Side-chain recognition between a helical minibinder and a DUF6686 family protein

The starting design is a 74-residue minibinder that lays two helices against a helix of its target, a DUF6686 family protein from Catalimonadaceae. All structures and binding effects described here are model predictions, and experiments might show something different.

Target sequence: MSQQENTILCESENGLVSILNSGIAYKLHFKGIVLILTSQQLHALKNYLEKLNPETWFATPHEELAFIYFTPLCADYLMSRDDLKELHQLLLETTAMVKVHQRLFFKNEKTRIN

Starting binder sequence: NRRIRQVISYIRSLLRQIRQLIRQAIKKKKKDEDDDDDDEERKERDIRKIIDTIIDLIKLLIELLPILKELIAQ

Computed backbone of the complex, before any changes:
């Protein structure tokens, strides 16, 4: 394990989020997808999933998999309805933990502490 | 329980910052009782900023509680 991947921040059945470089970036693993995202990109992805309508992408209730375009990532991914639910829950936890991590370790960026 | 310890550590750190901010606000209010009125408007803004920051930290604590509850239930 490299020093760039110091701490696991959040985990789900098929997903993992790690802190990189003390919070400059975050590594998201989800079912073979590997992404390096900033805190802003994580929040954008979480918000996108909250607004995503599954009926846009799954033609019938029986359809198990769909290619879904993830606008914040400019990419299509093959996902089940259960995958979307798991990923959304992982990102809800991730964004909460990222907010706290950023507040605790990057207080000089936006807070004008001195 | 590594995840639980991590969340508790974040909670403790947030509570420490809140306590320090409360102490700062109390200290600034005591100075207002003894100081000239020249800086009163600035002191009121400074105290308001401290209170707003405390509120923001409390909101973060509230976001962590469901995460901790779920981790303990596992």
């Amino acid at each position: 394990m490299s020093q760039q991947e110091n701490t696991i921040l959040c985990e789900s059945e098929n997903g993992l989020v790690s802190i990189l470089n003390s919070g400059i970036a975050y590594k998201l693993h989800f079912k073979g997808i590997v992404l390096i995202l900033t805190s802003q990109q994580l929040h954008a992805l979480k918000n996108y999933l909250e607004k995503l309508n599954p009926e846009t992408w799954f033609a019938t209730p029986h359809e198990e998999l769909a290619f879904i375009y993830f606008t914040p990532l400019c990419a299509d991914y093959l996902m089940s309805r259960d995958d979307l639910k798991e990923l959304h829950q992982l990102l809800l936890e991730t964004t909460a933990m990222v907010k706290v991590h950023q507040r605790l370790f990057f207080k000089n960026e936006k807070t004008r502490i001195n | 329980n590594r995840r639980i310890r991590q969340v508790i550590s974040y909670i403790r750190s947030l509570l420490r910052q809140i306590r320090q901010l409360i102490r700062q606000a109390i200290k600034k209010k005591k100075k207002d009782e003894d100081d000239d009125d020249d800086d009163e408007e600035r002191k009121e803004r400074d105290i308001r900023k401290i209170i707003d920051t405390i509120i923001d930290l409390i909101k973060l604590l509230i976001e962590l509680l469901p995460i901790l509850k779920e981790l303990i239930a596992q």

From the binder's first helix, Q6 and V7 rest on target M97, while Y10 lies across M97, V100, H101 and L104 and hydrogen-bonds to H101. Binder S13 and L14 meet target L104, with L14 also reaching V100. From the second helix, L57, L60, L64 and I67 together cover target E93, M97, K99, V100 and R103, and binder E63 forms a salt bridge with target K99. Each step makes one or more swaps in the incumbent, the best binder so far, and is judged against it.

The first step, R3L, scores far below the starting design. Binder R3 only grazes target C10, E11 and E93, yet the leucine variant cannot be placed reliably. Such light contacts do not explain so large a drop, and the swap is discarded.

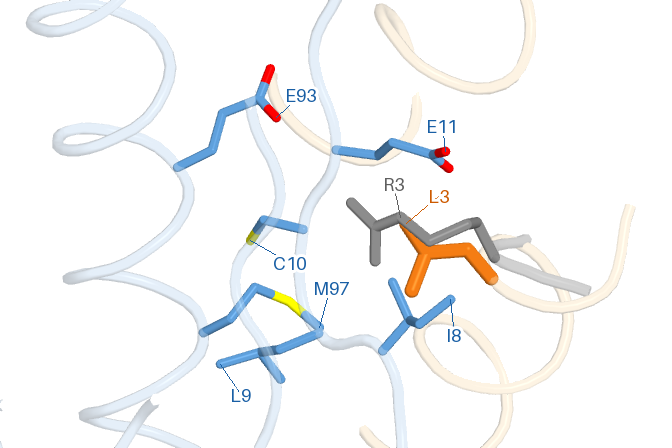
R3L laid onto the earlier pose near target C10, E11 and E93, with the old side chain gray, the new one orange and target residues blue. Only one of the repeated predictions is pictured each time, with dashes for its possible hydrogen bonds; the text follows the consensus of the predictions, so the two can differ.

With T53D, in the second helix, the design is predicted to bind more tightly. Threonine hardly reaches target R103, whereas aspartate forms a salt bridge with it. Pairing a carboxylate with the positive guanidinium group is the likely source of the gain, and this variant becomes the incumbent.

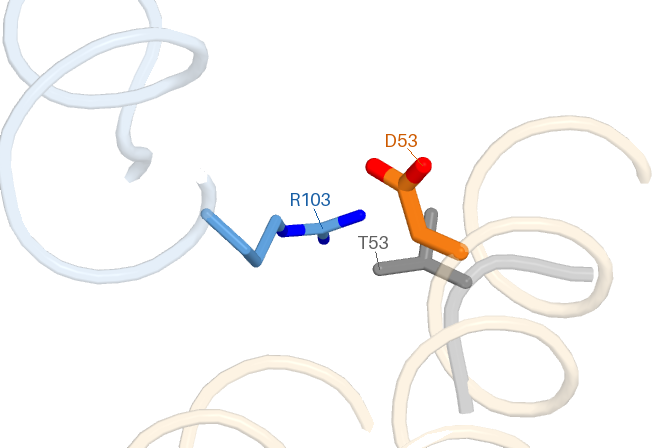
T53D beside target R103.

Y10F and L64D together are predicted to bind far more weakly, and neither is kept. No dependable pose emerges. Phenylalanine lacks the hydroxyl that tyrosine can offer target H101, and aspartate puts a charge where leucine covered target V100. Burying a carboxylate against a hydrocarbon is generally costly, but this step cannot separate the two effects.

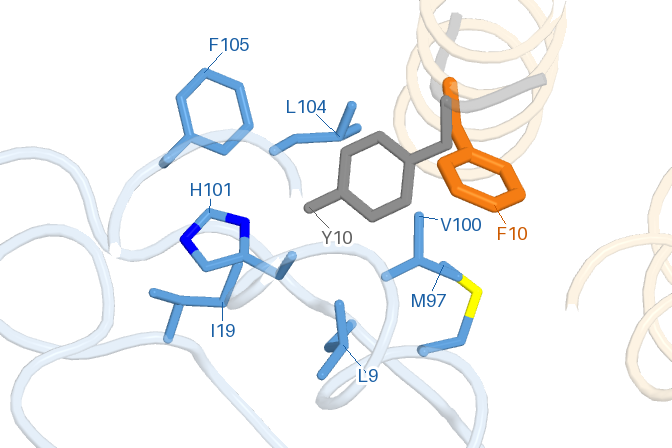
Y10F laid onto the earlier pose among target M97, V100, H101 and L104.

The next step combines R3H, Q17F, Q24V and L57Y, and it scores far below the incumbent, which stands. In the incumbent, binder R3 has a salt bridge to target E11; histidine sits against C10 and E11 without one. Binder F17 gains packing on target L104, V24 gives up a faint touch on I113, and Y57 lies on R103 as leucine did. The lost charge pair may contribute, though the contacts do not single out a cause.

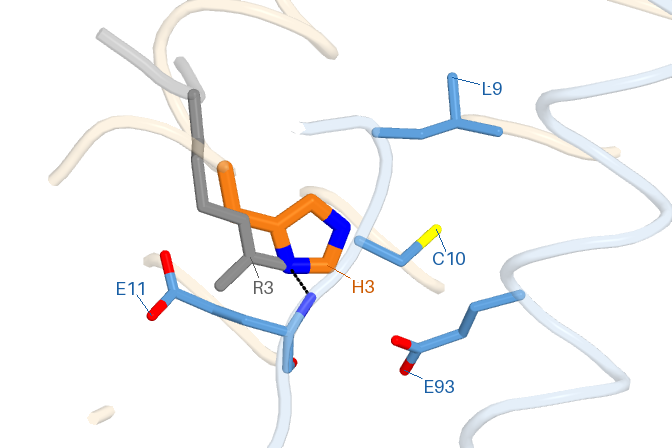
R3H beside target L9, C10, E11 and E93.

A variant carrying R2V, R3D, L57E and E63D is predicted to bind much worse and is set aside. Its placement is uncertain, so any explanation rests on the old contacts. Binder R2 only brushed target I8, but D3 could repel target E11, and the shorter D63 may fall short of target K99. Glutamate at binder position 57 complements target R103 in charge while removing the leucine that lay against it.

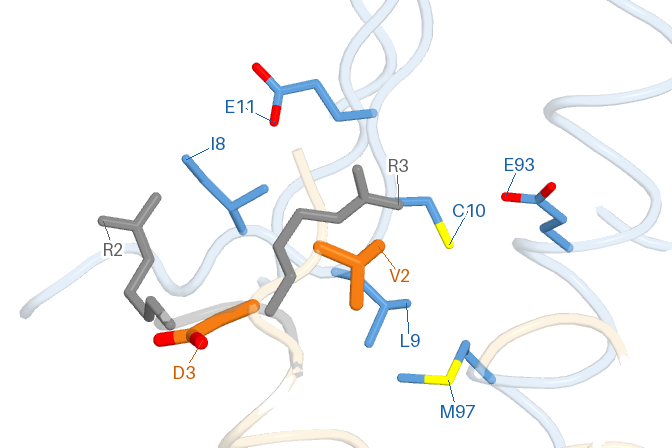
R2V and R3D laid onto the earlier pose near target I8, C10 and E11.

Swapping in R2E, Q6M, Y10L and I67K gives far weaker predicted binding, so the incumbent stays. The variant finds no convincing seat on the target. Binder positions 2 and 6 made only glancing contacts, which points tentatively to the other swaps. Leucine cannot match the broad ring that spanned target L9, M97, V100, H101 and L104, and lysine replaces a compact nonpolar contact on target E93 with a flexible, charged chain.

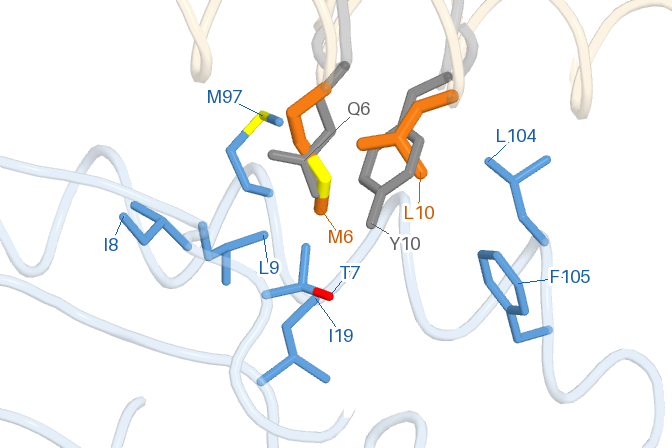
Y10L and Q6M near target I8, L9, M97 and L104.

The set R3W, S13D, D53A and E63Q also scores far below the incumbent and is dropped. It removes the binder's salt bridges to target E11, R103 and K99 and puts an acid where serine met target L104. Together these changes plausibly account for the lack of a well-defined pose.

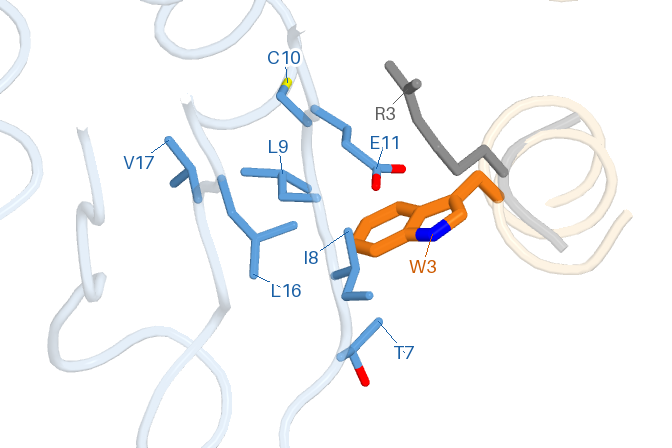
R3W laid onto the earlier pose near target I8, L9, C10 and E11.

S13R with E70R is predicted to bind better. Binder R13 keeps the contact with target L104 and extends to F105, as arginine's long hydrocarbon stem allows. Binder E70 had no lasting partner, while R70 lies against target E93 and forms a salt bridge with it. Either swap or both may supply the gain, and both pass into the new incumbent.

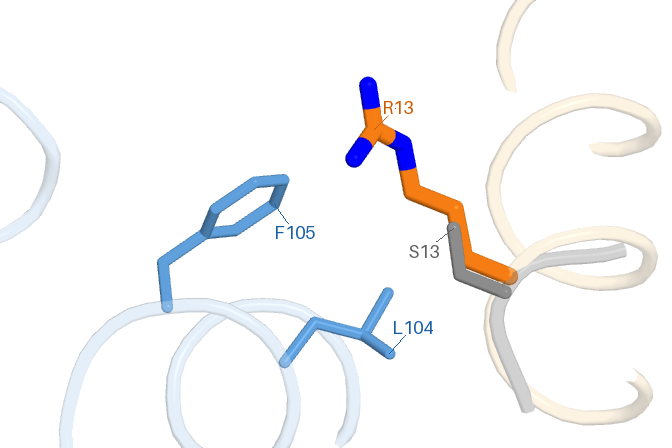
S13R beside target L104 and F105.

After D46E and K49R, predicted binding is essentially unchanged. Both swaps preserve charge, and neither position holds a steady contact with the target before or after, which fits the neutral result. The incumbent is retained.

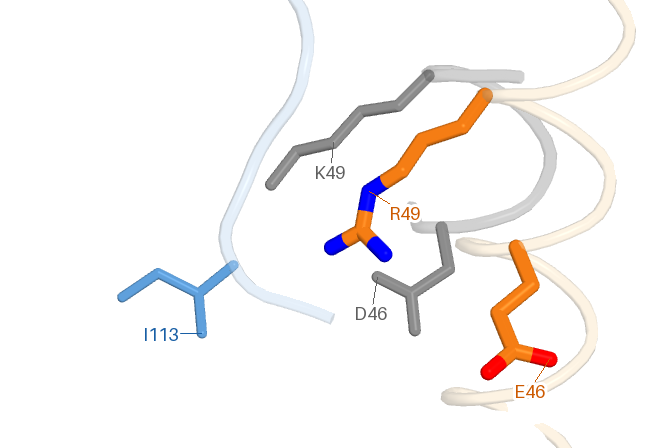
K49R and D46E, shown with target I113.

Y10W, E63D, L64V and R70G together score below the incumbent and are not adopted. Tryptophan adds target L9 and F105 to the surface that tyrosine covered, but loses the hydrogen bond to H101. Binder D63 and G70 give up the salt bridges to target K99 and E93, and V64 meets M97 instead of V100. Elsewhere, binder Q17 and D53 gain polar links to target R103, while binder Q6 loses a hydrogen bond to the target's I8 backbone and binder V7 leaves M97. The losses seem to outweigh the gains, though no swap can be judged alone.

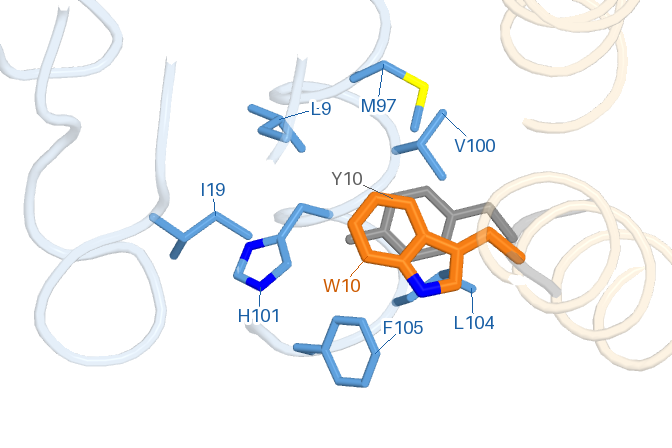
Y10W among target L9, M97, V100, H101, L104 and F105.

The pair L21A and L60Y is predicted to bind more weakly, leaving the incumbent in place. Alanine loses a marginal contact with target R103, and tyrosine covers target K99, V100 and R103 just as leucine did. Binder Q17 and D53 even gain a hydrogen bond and a salt bridge to R103. The contacts leave the decline unexplained, although the ring may fit less comfortably.

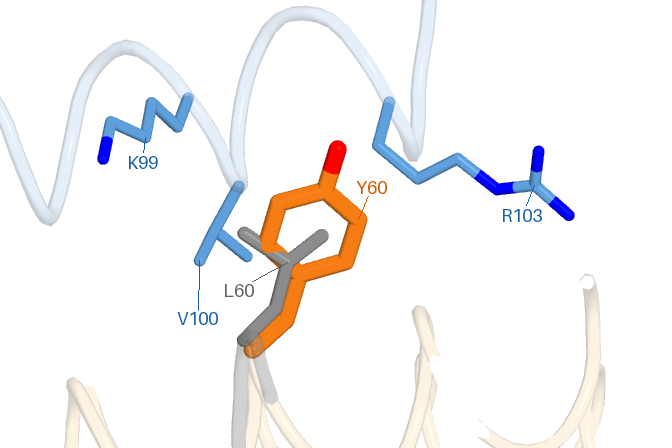
L60Y against target K99, V100 and R103.

On its own, L60D scores far below the incumbent and is rejected. The aspartate forms salt bridges with both target K99 and R103 but no longer touches V100. The inference is that nonpolar coverage of V100 is worth more here than charge pairing with its flexible neighbors, especially as a carboxylate must shed water to enter the interface.

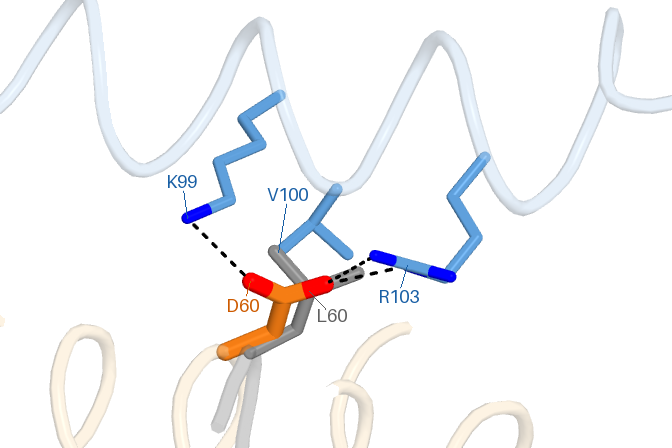
L60D with target K99, V100 and R103.

Combining Y10I, D53E, L60F and R70K yields a design predicted to bind much worse, and the incumbent holds. No trustworthy pose is found. Binder positions 53 and 70 keep their charges, and D53 only skims target R103 in this incumbent. Suspicion therefore falls on the changes of shape around target V100, where binder position 10 loses a ring and position 60 acquires one.

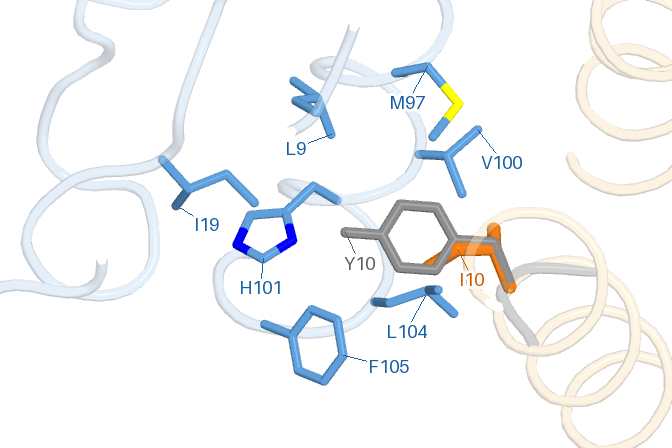
Y10I laid onto the earlier pose among target M97, V100, H101 and L104.

With I50L and L64R, the design scores far below the incumbent, and both swaps are discarded. The variant has no settled position on the target. Binder I50 made no stable target contact, so the likelier cause is arginine replacing the leucine on target V100. Charges of both signs at binder position 64 have now accompanied a large drop, though neither was tried alone.

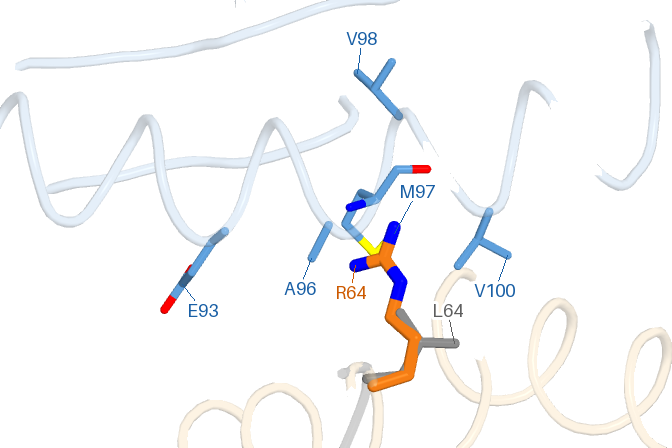
L64R laid onto the earlier pose near target A96, M97 and V100.

Q24N scores about level with the incumbent and is not carried forward. Neither amide side chain engages the target consistently, so shortening it appears to matter little.

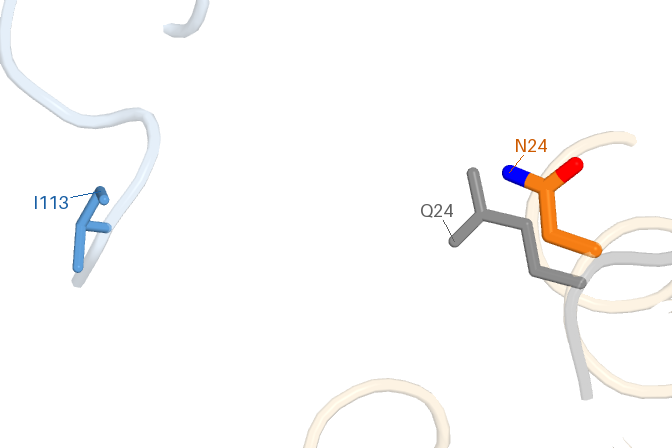
Q24N, shown with target I113.

The single swap L14N is predicted to bind far more weakly. Leucine spans target V100 and L104, and with asparagine the complex is no longer modelled with confidence. The two side chains are of broadly similar size, which suggests that the trouble is a polar amide facing a surface with no hydrogen-bond partners to offer. The incumbent keeps L14.

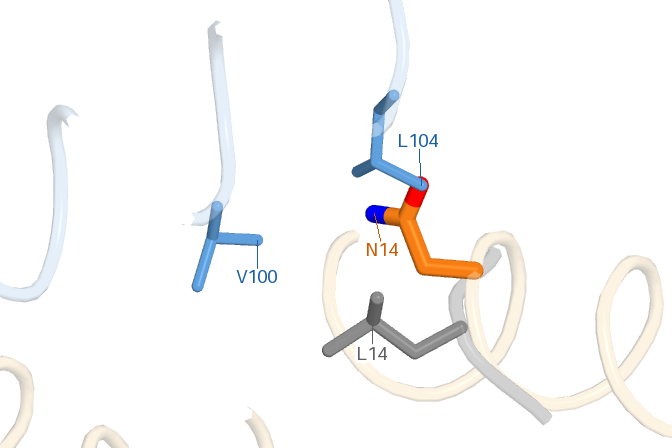
L14N laid onto the earlier pose beside target V100 and L104.

K49I, D53P, L60F and R70Q, made together, score far below the incumbent and are left behind. Binder position 49 stays clear of the target, and F60 meets the same target residues as leucine. Binder Q70 trades the salt bridge with target E93 for a hydrogen bond to Q89. Proline loses the faint contact with target R103 and, lacking a backbone amide hydrogen, may also distort the binder's second helix.

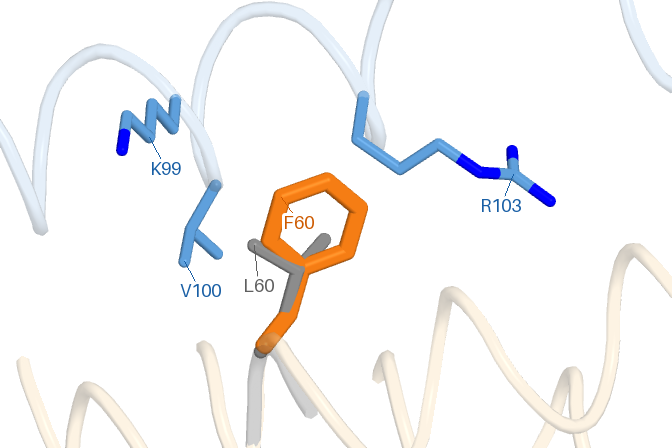
L60F against target K99, V100 and R103.

For R13Y with R70E, predicted binding is much worse, and the incumbent remains. Tyrosine contacts target R103 and L104 and hydrogen-bonds to the R103 backbone, but leaves F105, while glutamate forfeits the salt bridge to target E93. The whole binder shifts. Its Q6 and L64 pick up target M97 and A96, but its L14 comes off L104 and its L60 comes off V100 and R103. This disturbance of the central packing probably adds to the direct losses.

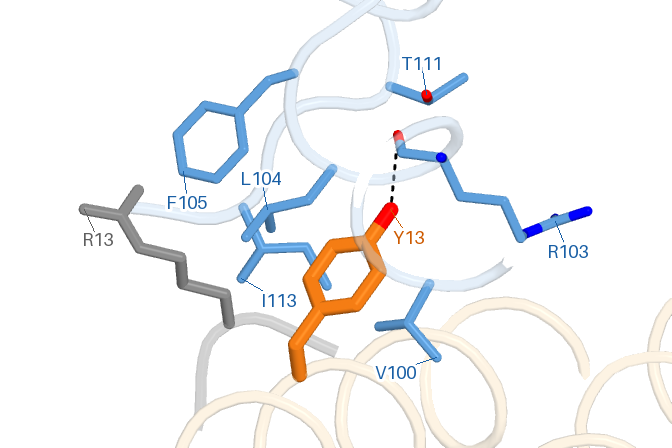
R13Y near target R103, L104 and F105.

A step that brings together N1S, R3L, Q6L and Y10W is predicted to bind more tightly, and the variant becomes the incumbent. Binder position 1 has no steady target contact either way. Binder L3 exchanges the salt bridge to target E11 for packing along the strand at L9, C10 and E11, and L6 loses the hydrogen bond to the target's I8 backbone, keeping only light contacts. Binder W10 gives up the hydrogen bond to target H101 but adds L9 and F105.

Broader nonpolar contact seems to repay the lost polar bonds, although no one swap can take the credit. Context evidently matters, since R3L alone scored far below the starting design, and Y10W appeared earlier in a lower-scoring variant that lacked the salt bridges to target K99 and E93.

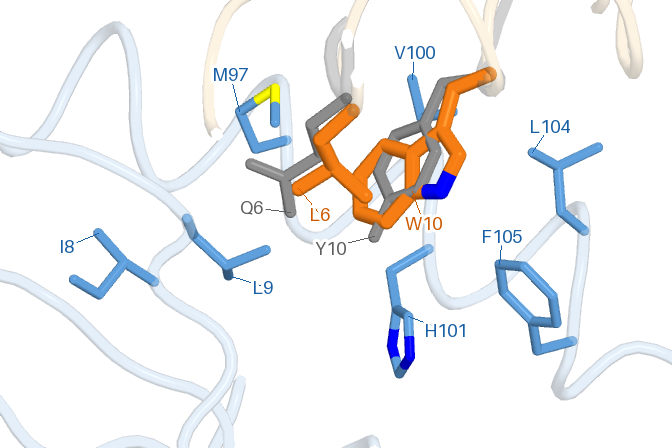
Y10W and Q6L among target I8, L9, M97, H101 and F105.

This design is the best overall. It carries N1S, R3L, Q6L, Y10W, S13R, T53D and E70R, scores far above the start, and has a confidently predicted interface.

Final binder sequence: SRLIRLVISWIRRLLRQIRQLIRQAIKKKKKDEDDDDDDEERKERDIRKIIDDIIDLIKLLIELLPILKRLIAQ

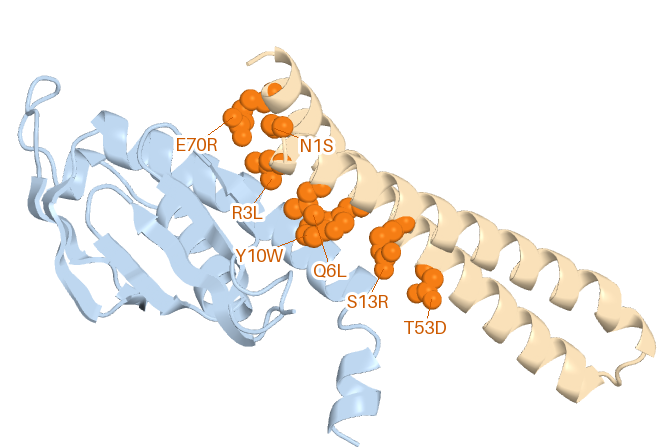
The whole final complex, with the target pale blue, the binder pale orange and the side chains that differ from the start as orange spheres.

The predictions favor a binder that covers the target's M97, V100 and L104 with well-fitted nonpolar side chains. The clearest evidence is for leucine at binder positions 14 and 60, with less direct support for L64, while V7, L57 and I67 complete the packing. Binder position 10 appears to suit a large aromatic, tyrosine or tryptophan. In the best design, W10, L3 and R13 extend the covered surface to target F105 and the strand from L9 to E11.

Around that patch, the predictions favor complementary charges, with binder E63 facing target K99, binder R70 facing target E93, and binder D53 near target R103, although that last salt bridge comes and goes. They disfavor polar or charged replacements for the central leucines, even where new salt bridges form. On the weaker evidence of combined swaps, they also argue against a ring at binder position 60, an aliphatic residue at position 10, proline within the second helix, and stripping the charge pairs from the rim.